An arginine on one helix of the target is the most distinctive residue of this site, offering both a charged tip for acids and a long stem for packing. Beside it lie small and hydrophobic residues, ringed by more arginines. The target is a DUF3293 domain-containing protein from Acetobacteraceae, and the binder is a 67-residue minibinder. All structures and binding outcomes here come from computation, not measurement.

Target sequence: MVAAAQRWRAAYAATTYRARYRGRRVAVRLGQRGPGWVGQGAFVTGWNPRSVVQGRPANHRAQARLRAVLRGQGLRLAEGFGQPDDDHPGEPMLLAFPLRPALAARIGRAFRQNAVLLVAPRRPARLLWLR

Starting binder: MPRSGLSRRERRRFEKLAEAIDKAMVALAKLYLKAMGKASSEEDEERINEIFDKKFDVLQEMMKEVE

That arginine is target R65. The binder's second helix lays F56 against it and presents acids to target R50, R61, R65 and R112, while its first helix covers target A68, V69, I107 and A110. This design is the current lead, and every change below is made in the binder.

## Positions 36 and 46

Changing M to E at position 36 and E to M at position 46 is predicted to weaken binding greatly. In the lead, M36 rests on target A110 and E46 pairs with target R112. The mutant has no reliable docking arrangement, and either change could be responsible.

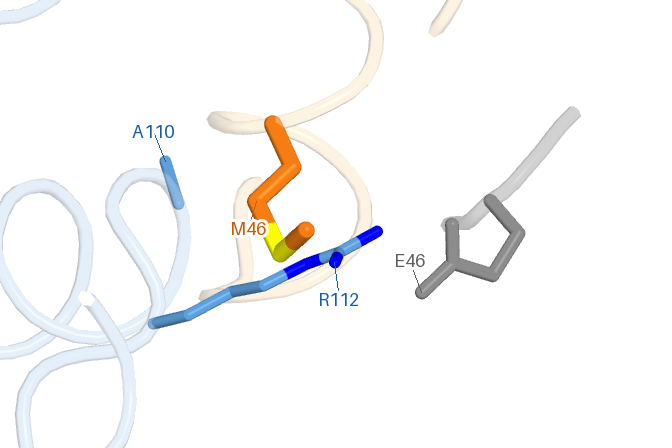
E to M at position 46, overlaid on the earlier pose, with the old side chain gray, the new one orange and target A110 and R112 blue. Here and below, any dashes link polar atoms that lie close in one sampled model; a bond that most other predictions lack is treated as absent in the text.

## Positions 26 and 33

With V to I at position 26 and L to D at position 33, the mutant ranks far worse and cannot be placed confidently. Binder V26 only grazes the target, whereas L33 nestles among target V69, Q73, R106 and I107. Burying a charge there is the likelier problem.

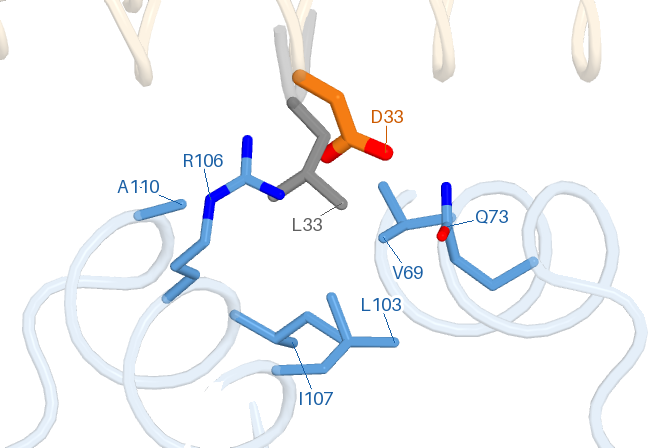
L to D at position 33, overlaid on the earlier pose near target V69, Q73, R106 and I107.

## Position 57

D to R at position 57 leaves predicted binding essentially unchanged. Salt bridges to target R61 and R65 disappear, while binder Y32 gains contact with target R65 and V69, and binder E42 gains a backbone hydrogen bond with target R112. The old bridges seem dispensable or compensated. The lead keeps D57.

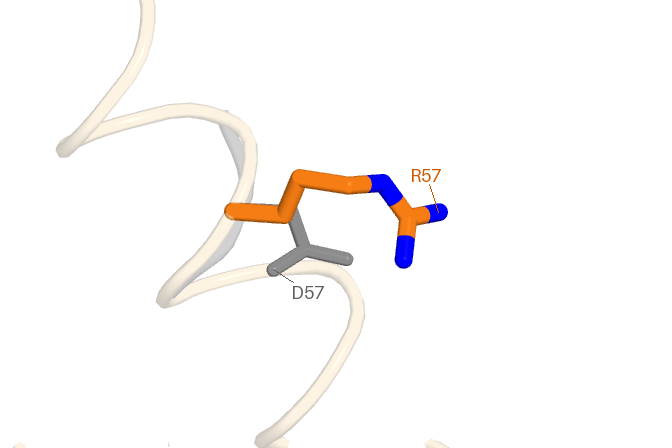
D to R at position 57, with the old binder superimposed on the new pose.

## Position 22

D to N at position 22 brings a predicted loss. Asparagine has nearly the shape of aspartate but no charge, and the salt bridge from the first helix to target R71 vanishes. That pairing appears useful in this lead.

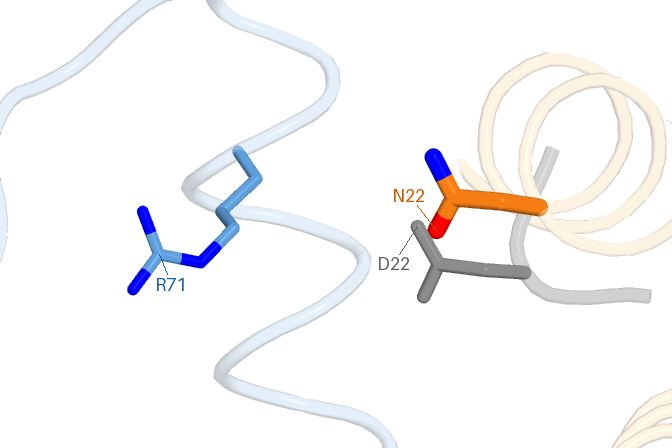
D to N at position 22, beside target R71.

## Positions 22 and 29

Combining D to I at position 22 with A to M at position 29 sharply reduces predicted binding, leaving no dependable pose. Isoleucine cannot pair with target R71, and methionine may be too large where binder A29 fits against target A68 and V69. Their effects cannot be separated.

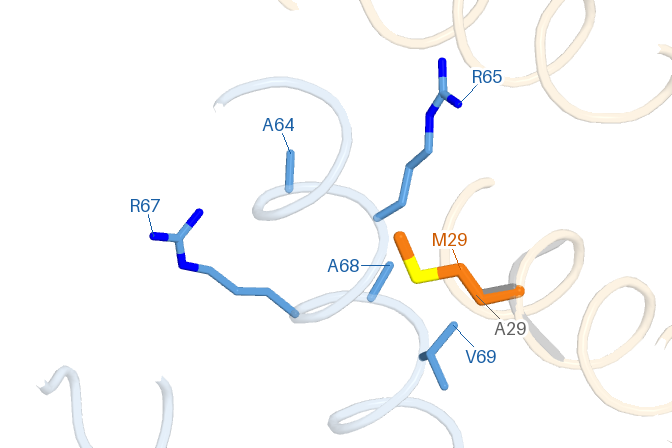
A to M at position 29, overlaid on the earlier pose near target R65, A68 and V69.

## Positions 29 and 57

A to E at position 29 with D to V at position 57 gives a large predicted loss and no convincing complex. Since the binder has already tolerated losing D57, suspicion falls on the glutamate, which would push bulk and charge against target A68 and V69.

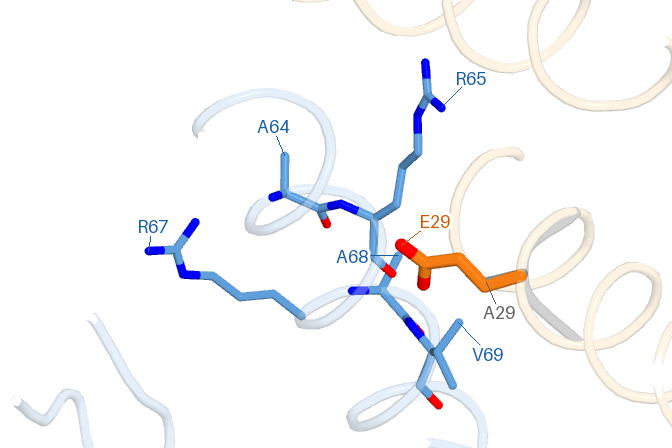
A to E at position 29, overlaid on the earlier pose near target R65, A68 and V69.

## Positions 34 and 57

The mutant with K to T at position 34 and D to E at position 57 ranks worse. Position 34 skims target R106 either way. E57 fails to keep the bridges to target R61 and R65, and binder L33 loses its contact with target Q73 and its backbone hydrogen bond to target R106. Arginine at 57 also breaks those bridges without penalty, so the cause is unclear.

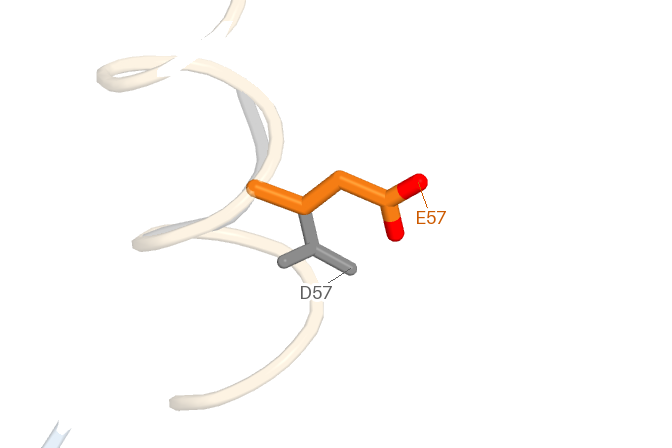
D to E at position 57, with the old binder superimposed on the new pose.

## Position 25

M to L at position 25 is predicted to strengthen binding. Both side chains merely brush target A68, so local contacts do not explain it. Elsewhere, binder Y32 meets target R65 and binder E45 pairs with target R112, although the L33 backbone bond to target R106 is lost. This mutant becomes the current lead.

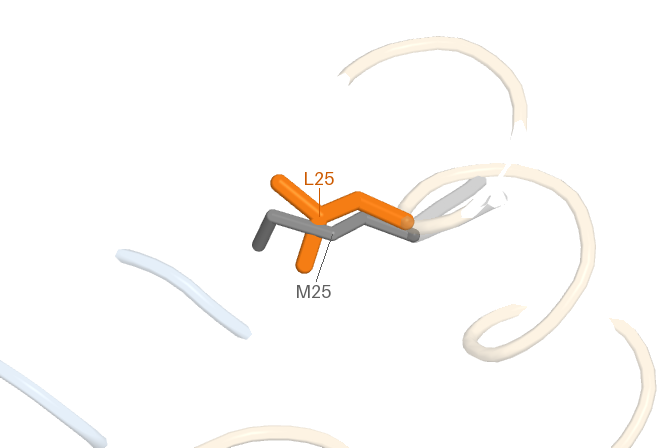
M to L at position 25 of the binder.

## Positions 29 and 49

A to S at position 29 and N to D at position 49 together yield a predicted gain. Serine stays small, fitting against target V69 and G72 while hydrogen bonding to the V69 backbone and to Q73. On the second helix, D49 turns a faint contact into salt bridges with target R65 and R112.

Binder L25 also settles onto target A68, R71 and G72, while binder D22 releases R71 and K30 eases off G72. Either change could supply the gain, and both enter the current lead.

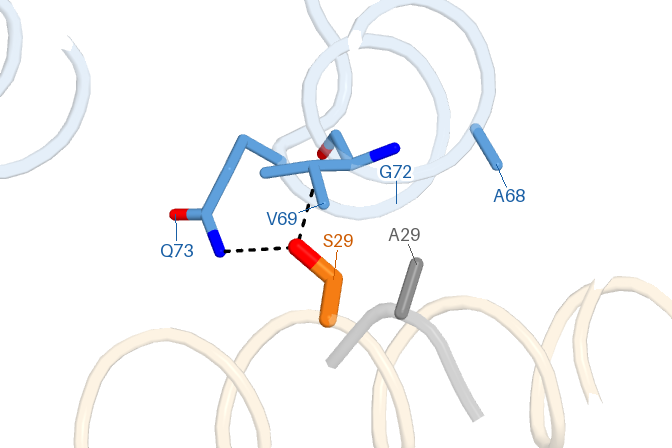
A to S at position 29, with target A68, V69, G72 and Q73.

## Position 22 again

After D to M at position 22, predicted binding is about the same. In this lead D22 has no stable partner, so there is presumably little to lose, and methionine only grazes target R71. D22 stays.

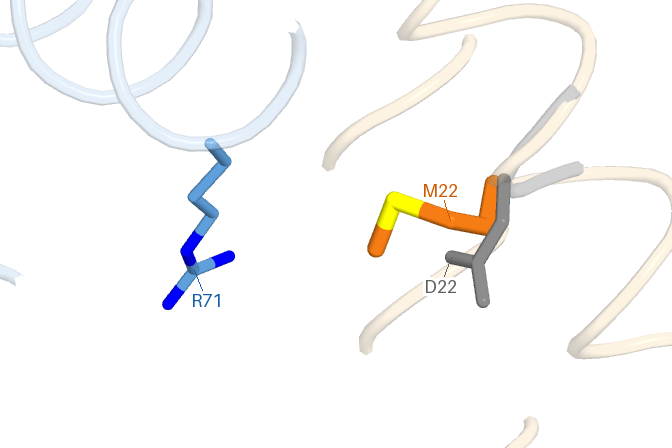
D to M at position 22, beside target R71.

## Positions 42 and 49

E to M at position 42 with D to K at position 49 ranks far worse. M42 still touches target R50 but cannot form a salt bridge, and K49 replaces the pairing with target R65 and R112 with a like charge. Binder L25 also loses its packing. Lost attraction and added repulsion plausibly combine.

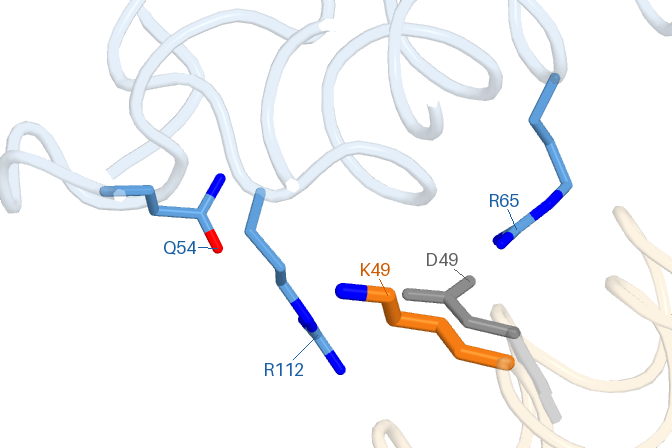
D to K at position 49, with target Q54, R65 and R112.

## Positions 33 and 53

Changing L to V at position 33 and D to Y at position 53 greatly reduces predicted binding, and no trustworthy pose emerges. Valine may fall short of target V69, Q73 and I107, which leucine reaches, while tyrosine puts a bulky ring where an acid pairs with target R65.

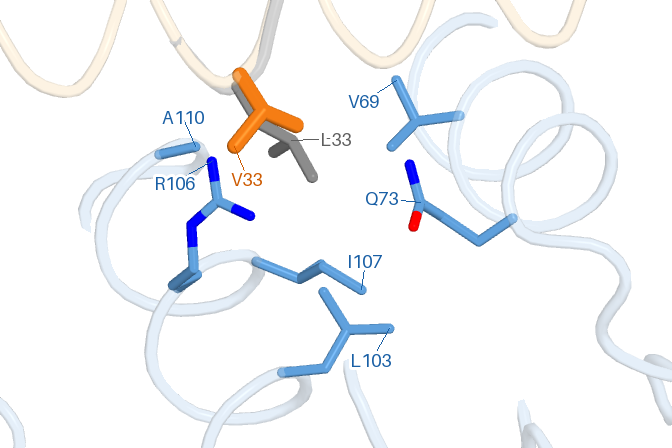
L to V at position 33, overlaid on the earlier pose near target V69, Q73 and I107.

## Positions 36 and 56

M to F at position 36 plus F to G at position 56 produces a large predicted loss, with the binder's placement uncertain. Glycine removes the ring covering target R65, A68 and V69 and may loosen the second helix. A rigid ring at 36 might also suit target A110 less well than flexible methionine.

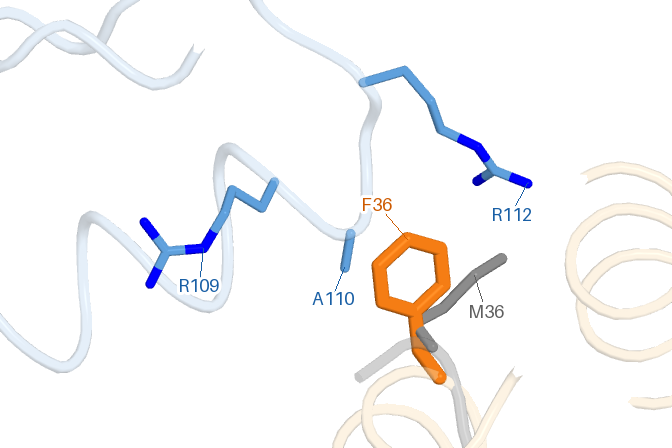
M to F at position 36, with target R109, A110 and R112.

## Positions 26 and 60

With V to A at position 26 and Q to M at position 60, predicted binding is improved. Alanine draws back from target G72, while methionine reaches target A68 from a position that had no steady partner. Binder D22 regains its bridge to target R71, binder M63 leans on that arginine, and binder M36 meets target R112. Wider hydrophobic coverage may explain the gain, though neither change is isolated. Both join the current lead.

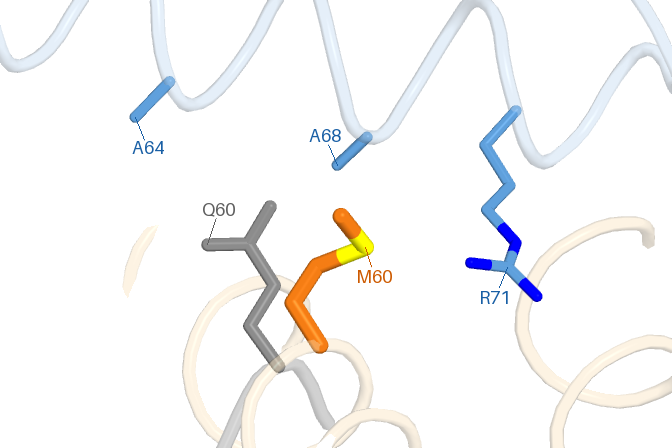
Q to M at position 60, with target A64, A68 and R71.

## Positions 25 and 56

L to D at position 25 and F to V at position 56 are together predicted to weaken binding. D25 trades packing across target A68, R71 and G72 for a bridge to R71, which binder D22 loses. V56 reaches only target A68, and binder M60 loses that contact. Binder F52 moves onto target R65, A68 and V69, perhaps cushioning the loss.

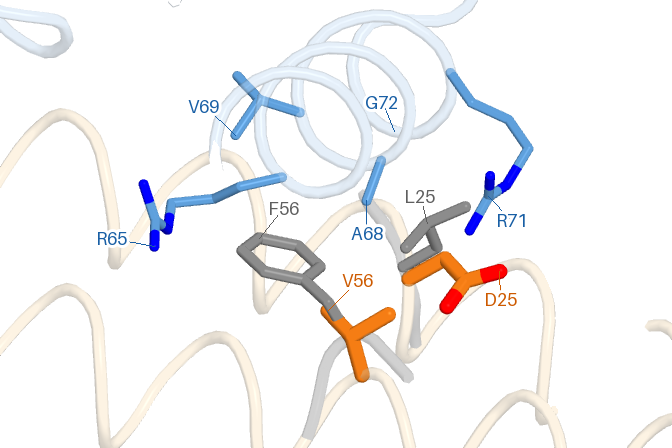
F to V at position 56 and L to D at position 25, with target R65, A68, V69, R71 and G72.

## Position 33

L to Q at position 33 ranks far worse, with no credible docked structure. In the lead, leucine lies against target V69, R106 and I107. Glutamine is similar in size but polar, so this lone change suggests that the patch needs a hydrophobic partner.

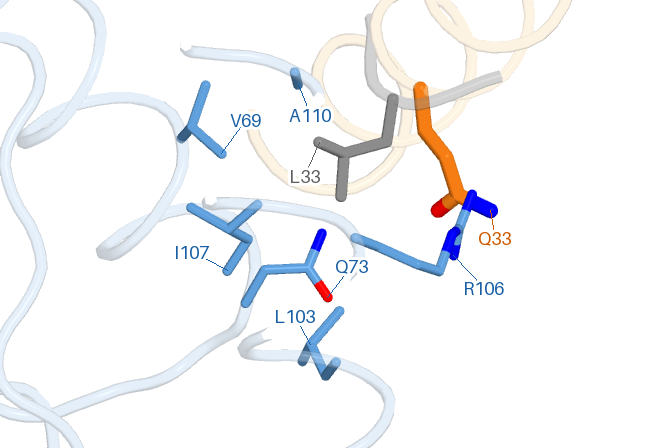
L to Q at position 33, overlaid on the earlier pose near target V69, R106 and I107.

## Positions 29 and 30

S to G at position 29 with K to N at position 30 reduces predicted binding. Glycine gives up serine's hydrogen bonds to target V69 and Q73. N30 bonds to target Q73 and the G72 backbone, where lysine made little contact, but binder E45 loses its bridge to target R112 and binder F56 leaves target R65. Both new residues also tend to destabilize helices, which may contribute.

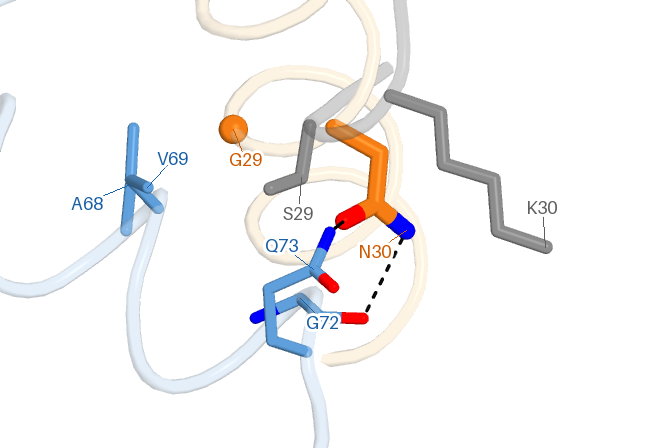
S to G at position 29 and K to N at position 30, with target A68, V69, G72 and Q73.

## What the predictions favor

The best design ranks far better than the start and has a confidently predicted interface. It carries M to L at position 25, V to A at position 26, A to S at position 29, N to D at position 49 and Q to M at position 60.

Final binder: MPRSGLSRRERRRFEKLAEAIDKALAALSKLYLKAMGKASSEEDEERIDEIFDKKFDVLMEMMKEVE

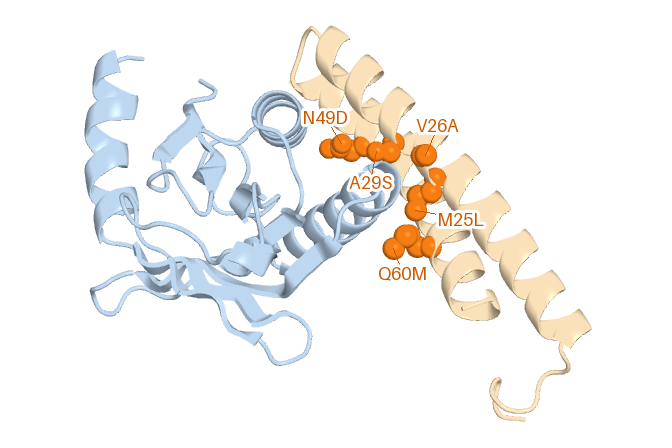
The final complex, with the target pale blue, the binder pale orange and side chains that differ from the start as orange spheres.

The predictions favor a hydrophobic centre over target A68, V69, I107 and A110. Leucine at binder position 33 has the clearest support, accompanied by L25, aromatic rings at 32 and 56, and methionines at 36 and 60. Position 29 appears to suit a small side chain, ideally one that can hydrogen bond, as serine does.

Around that centre, they favor acids facing the target's arginines: binder E42 and E45 toward R50, E45 and D49 toward R112, D49 and D53 toward R65, and D22 toward R71 when the pose allows. The acid at 57 appears optional.

They disfavor polar residues at 33 and, on the less certain evidence of paired changes, bulk or glycine at 29, a smaller residue at 56 and a positive charge at 49.